# Mutating a minibinder against bacterial fucose isomerase

The binder covered a patch of bacterial fucose isomerase made of short helical stretches and neighboring loops. A tryptophan and a tyrosine lay among charged side chains there, with a proline, a serine and a histidine nearby.

Target sequence: MLKKINPLITPELMKILMEMGHTDEIVFSDRNFPAVSHAQRLVRYPGVGIQELLRAVLEYFPIDYATDTPAVVMRIPADSDYTGNIQGEYKALLDEFHEKPVQFEQLDRWDFYDRAGRAFAVVATGETARFANLILRKGIVR

The 84-residue minibinder met this surface mainly through its second and third helices.

Starting sequence: GDEGLTPEERAERARQEIIRTFDRIYAELHEEARTPQGRRAFFRALIRAAKQALARVPDDPQLRRAVREAGEEQMQVLVARLDQ

Every structure and effect on binding described here came from computation, not experiment. Each candidate carried a single binder mutation and was compared with the baseline, meaning the best design up to that point. A mutation was carried forward only if it improved on that baseline.

## M75R

M75, on the binder's third helix, rested against target W110. Judged against the starting design, the predicted effect of M75R on binding was an improvement, and this candidate became the baseline.

Arginine kept the W110 contact and also reached target P34. Elsewhere, binder F43 gained packing against target P34 and Y113, and binder E69 formed a salt bridge with target R109. Arginine has a long nonpolar stem beneath its charge, which probably helped it span this surface.

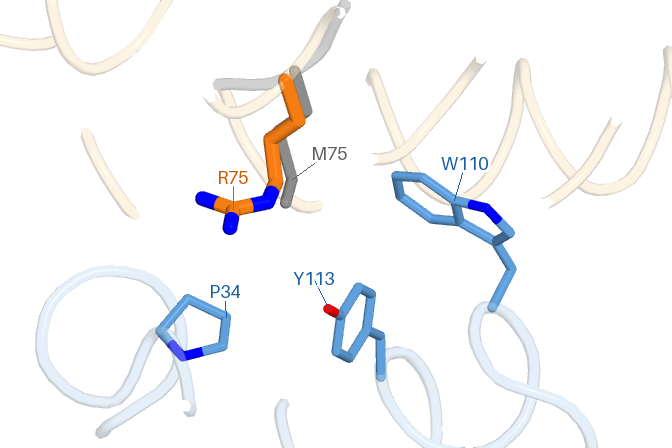
M75R beside target P34, W110 and Y113, with the old side chain in gray, the new one in orange and target residues in blue. Only one of the repeated predictions is pictured each time, with dashes for its possible hydrogen bonds; the text counts only contacts that most of the models share.

## E72S

Binder E72, also on helix 3, lay against target R109 and Y113 and hydrogen-bonded to the tyrosine. The computed effect of E72S on binding was severely detrimental.

No reliable bound arrangement emerged, so the new contacts were unknown. Serine can form hydrogen bonds, but it was probably too short to reach the glutamate's partners.

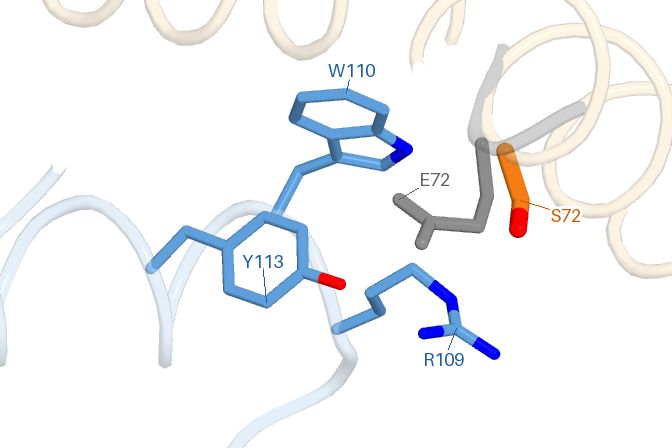
E72S laid onto the earlier design's pose, with target R109, W110 and Y113.

## E72R

Arginine next replaced the same glutamate beside target R109 and Y113. The E72R variant was predicted to engage the target far less strongly than the baseline did.

Again the binder could not be placed with confidence. Length alone was apparently insufficient, and a positive charge may have repelled R109. Together with the serine result, this suggested a need for both reach and an acidic tip.

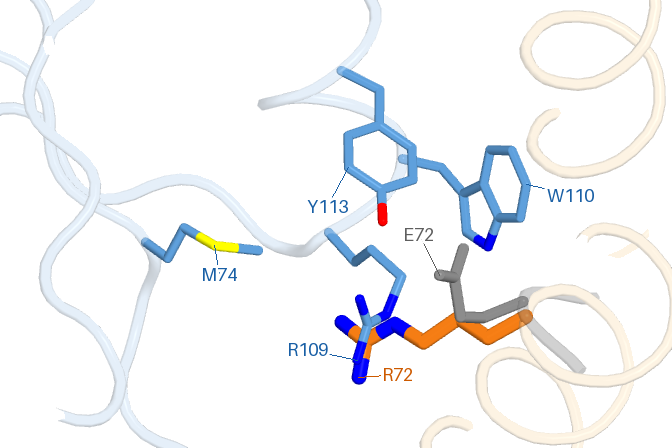
E72R superimposed on the earlier design's pose, with target M74, R109, W110 and Y113.

## R68D

On helix 3, binder R68 contacted target D108 and W110, with a backbone hydrogen bond to the latter. R68D yielded a binder expected to grip the target more firmly, and the mutation joined M75R in the baseline.

Aspartate preserved the backbone bond, packed against target R109 and formed a salt bridge with it, while binder E69 lost its own bridge to R109. The gain plausibly came from removing a positive charge near that target arginine, from the new pairing, or from both.

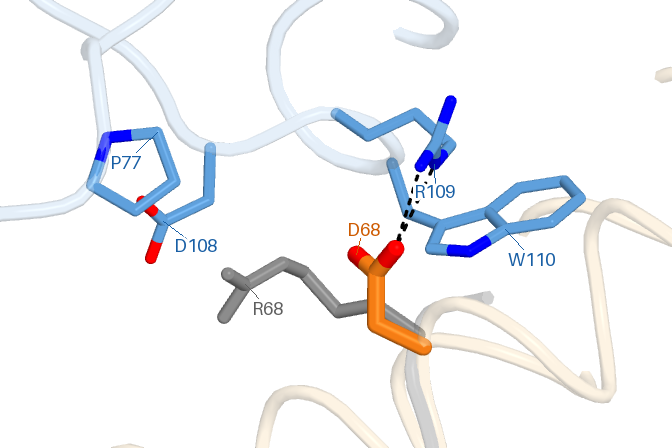
R68D with target P77, D108, R109 and W110.

## K51S

From helix 2, binder K51 formed salt bridges with target D111 and D114. Against the baseline, the modelled effect of K51S was a reduction in binding.

Serine only grazed D111, and the bridges were gone. A short, neutral side chain probably left this acidic part of the target without a good partner.

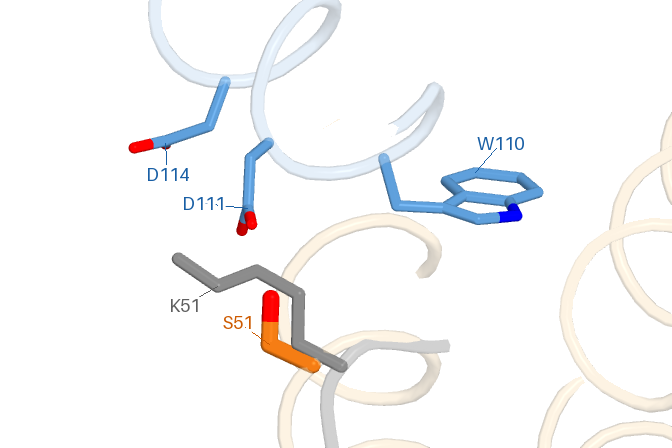
K51S with target W110, D111 and D114.

## R44Q

In the baseline, R44 on binder helix 2 formed a salt bridge with target D114 but also sat near the positive target R118. The predicted effect of R44Q on binding was neutral.

Glutamine made only faint contact with target G117. Losing an attraction and a repulsion together may have left the balance about even.

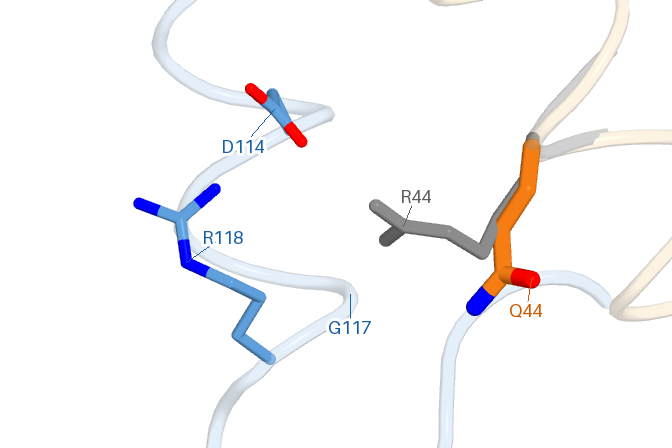
R44Q with target D114, G117 and R118.

## V79F

Binder V79, toward the end of helix 3, scarcely reached target S37. In the prediction, the V79F variant engaged the target more strongly than the baseline did, so the baseline became M75R+R68D+V79F.

Phenylalanine settled against S37, while binder F43 gave up its contact with that serine. The larger ring likely filled space that valine had left open.

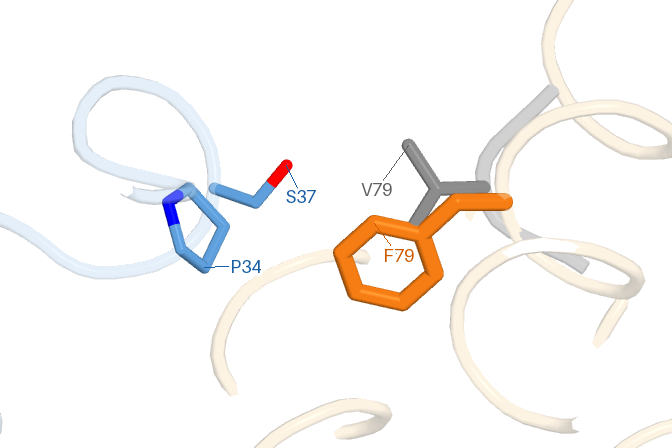
V79F with target P34 and S37.

## L54M

L54, on binder helix 2, leaned on target W110. L54M yielded a binder predicted to hold the target about as firmly as the baseline.

Methionine only brushed the tryptophan, but binder P61 and R65 gained packing against target A78 and D79, respectively. Binder D68 exchanged its backbone hydrogen bond to W110 for another hydrogen bond to that residue. These shifts may have offset the looser fit.

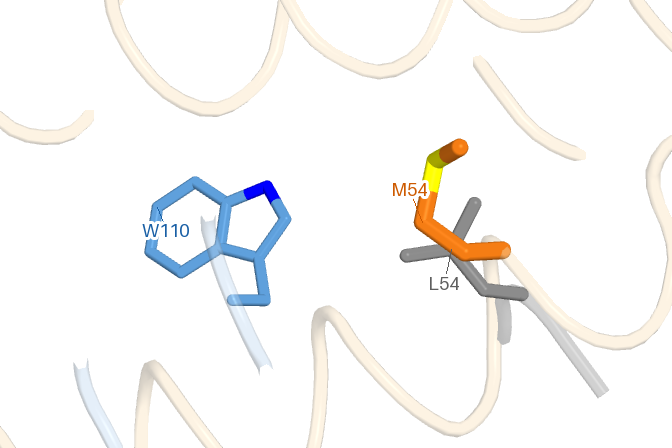
L54M with target W110.

## Q62M

Binder Q62, early in helix 3, made glancing contact with target D79. Judged against the baseline, the computed effect of Q62M on binding was neutral.

Methionine touched D79 just as lightly. The position probably lay too far toward the rim for the change in polarity to matter.

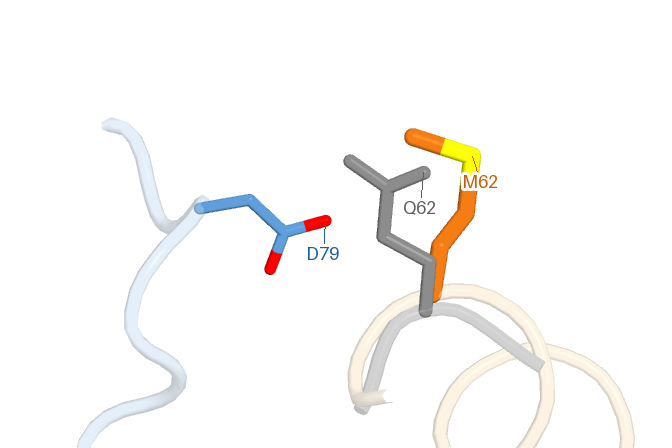
Q62M with target D79.

## K51R

This candidate put arginine in place of the helix 2 lysine that bridged to target D111 and D114. The effect of K51R on binding was predicted to be neutral.

Arginine retained the bridges and the packing against D114 and added contact with target W110, while binder E72 lost its packing against target Y113. Set beside K51S, this suggested that a positive charge with enough reach mattered more than its exact shape.

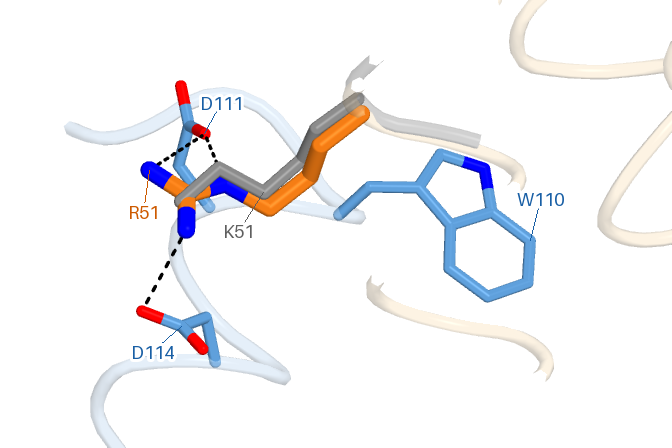
K51R with target W110, D111 and D114.

## R65P

On helix 3, binder R65 formed a salt bridge with D79 in a target loop. As modelled, the R65P variant engaged the target about as strongly as the baseline did.

Proline rested against D79 without a charge pair, implying that the bridge contributed little. Proline often disrupts helices, but a place near the start of this one may have made it tolerable.

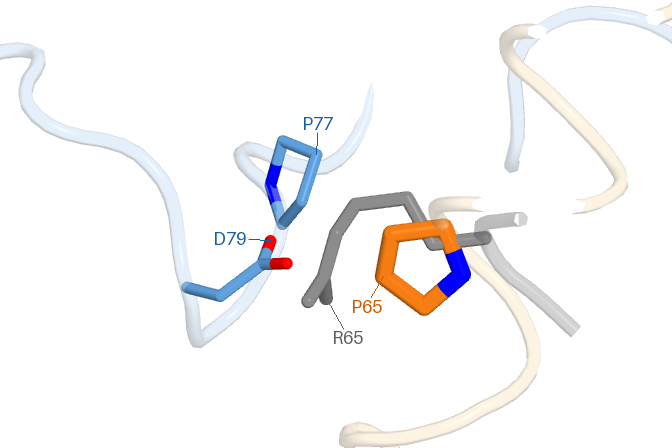
R65P with target P77 and D79.

## D68M

Binder D68 lay against target R109 and W110, with a salt bridge to the first and a backbone hydrogen bond to the second. D68M gave a binder expected to grip about as firmly as the baseline.

Methionine lost the bridge, kept the backbone bond and packed against target D108 and W110. Binder E72 now bridged to R109, perhaps compensating. The earlier gain from R68D may therefore have owed more to removing arginine than to adding an acid.

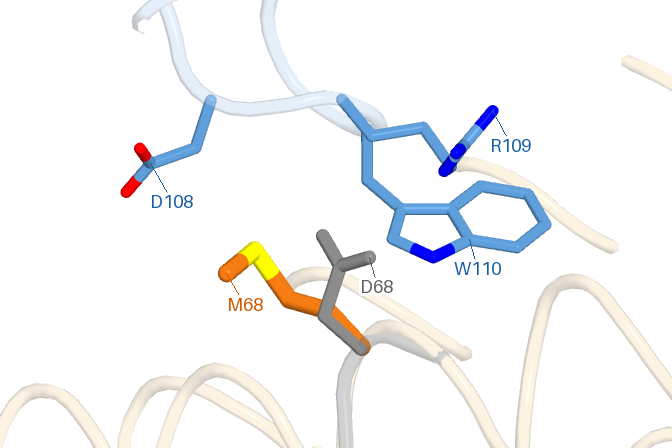
D68M with target D108, R109 and W110.

## R75M

This mutation restored the starting methionine where binder R75 spanned target P34 and W110. Its predicted effect, relative to the baseline, was a reduction in binding.

Methionine contacted target W110 and Y113 but missed P34. Among other shifts, binder E72 lost its packing against Y113, while binder R39 and F43 gained contacts with target S37. The result agreed with M75R and supported the inference that reaching P34 from this position was useful.

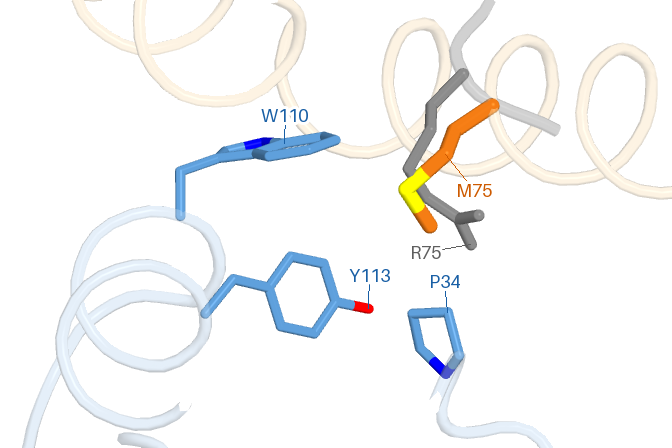
R75M with target P34, W110 and Y113.

## R40I

Binder R40, on helix 2, lay against target H38. The modelled effect of R40I on binding was detrimental.

Isoleucine lost that contact and merely skimmed target S37 and A39. Binder F79 gained packing against target P34, and binder D68 added a hydrogen bond to target W110. These gains apparently could not make up for losing a long, charged side chain.

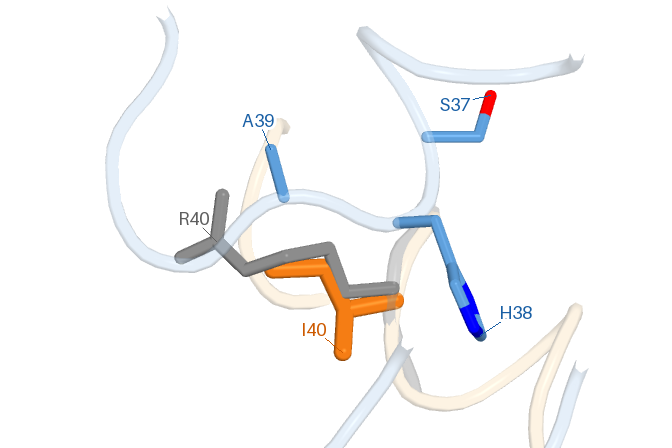
R40I with target S37, H38 and A39.

## R65K

Lysine replaced the helix 3 arginine that paired with target D79. The R65K variant was computed to engage the target about as strongly as the baseline did.

Lysine kept the salt bridge and packed against D79, which also gained a hydrogen bond from binder Q62. Extra polar contacts at an exposed edge may have added little because water competes for them.

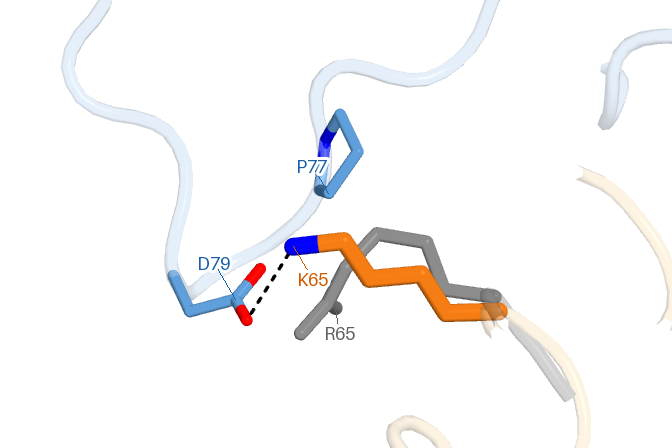
R65K with target P77 and D79.

## R40L

Here leucine took the place of the helix 2 arginine beside target H38. R40L yielded a binder predicted to grip less firmly than the baseline.

Leucine still packed against H38, so that contact alone did not explain the outcome. Binder F79 again reached target P34, and binder D68 changed how it hydrogen-bonded to target W110. Since isoleucine and leucine both fell short, arginine's length or charge probably mattered.

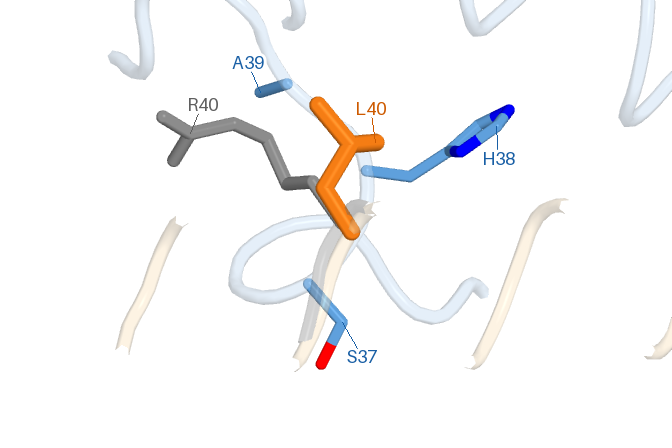
R40L with target S37, H38 and A39.

## I47L

Binder I47, in the middle of helix 2, nestled among target W110, Y113 and D114. Against the baseline, the computed effect of I47L was a large reduction in binding.

Leucine touched the same residues. However, binder R40 lost contact with target H38, and binder D68 traded its backbone hydrogen bond to W110 for a different one. These changes did not clearly account for so large a drop. Leucine branches farther from the backbone than isoleucine, and that shape may have fitted this spot poorly.

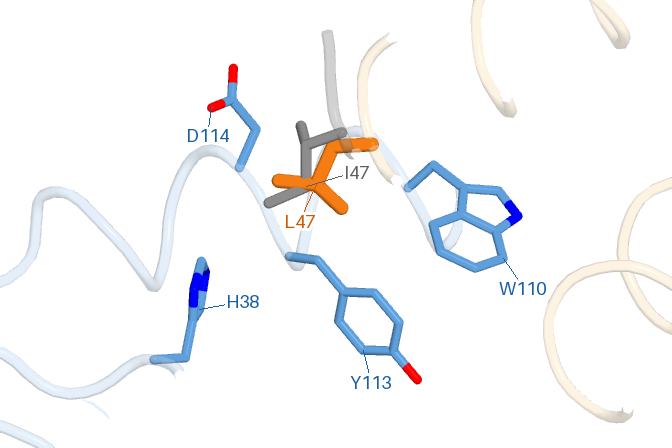
I47L with target H38, W110, Y113 and D114.

## R65E

This mutation reversed the charge of binder R65, the salt-bridge partner of target D79. The predicted effect of R65E on binding was neutral.

Glutamate lay against target P77 instead. With proline, lysine and glutamate all tolerated, the bridge to this loop appeared dispensable.

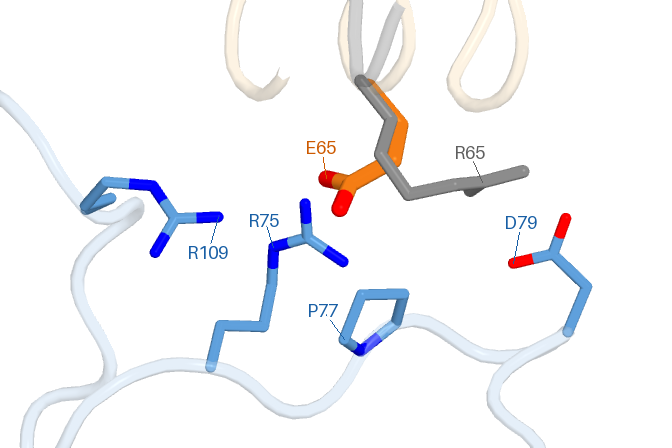
R65E with the target's R75, P77, D79 and R109.

## D68T

Threonine replaced the helix 3 aspartate that bridged to target R109 and made a backbone hydrogen bond to target W110. The D68T variant was expected to engage the target about as strongly as the baseline did.

Threonine lost the salt bridge but retained the backbone bond and the packing against R109 and W110. Like methionine, it suggested that avoiding arginine here mattered more than carrying a negative charge.

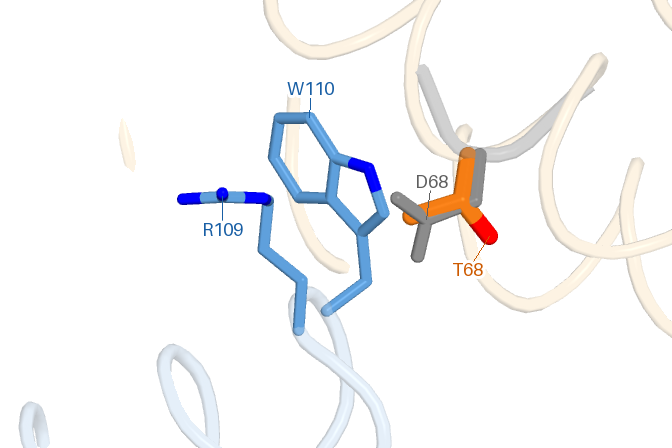
D68T with target R109 and W110.

## The final design

The best design overall was M75R+R68D+V79F. Its predicted binding was far better than that of the starting design, and its interface was modelled with confidence.

Final sequence: GDEGLTPEERAERARQEIIRTFDRIYAELHEEARTPQGRRAFFRALIRAAKQALARVPDDPQLRRAVDEAGEEQRQVLFARLDQ

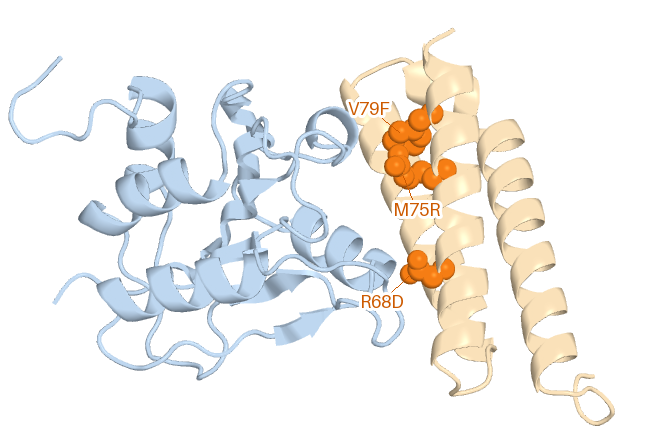
The whole final complex, with the target in pale blue, the binder in pale orange and the side chains changed by M75R+R68D+V79F as orange spheres.

## What this target wants from a binder

The predictions favored a nonpolar core around target W110 and Y113, with isoleucine at binder position 47. Binder F22, F43 and A50 also lined this core but were never varied, and position 54 accepted leucine or methionine.

Around the core, they favored glutamate at 72 against target R109 and Y113, and lysine or arginine at 51 facing target D111 and D114. Arginine at 75, phenylalanine at 79 and arginine at 40 were preferred for covering target P34, S37 and H38, respectively. At 68, aspartate, methionine and threonine served about equally, while binder positions 44, 62 and 65 tolerated the mutations tried.

The predictions argued against arginine at 68, serine at 51, isoleucine or leucine at 40, and keeping methionine at 75 or valine at 79. Most strongly, they argued against serine or arginine at 72 and leucine at 47.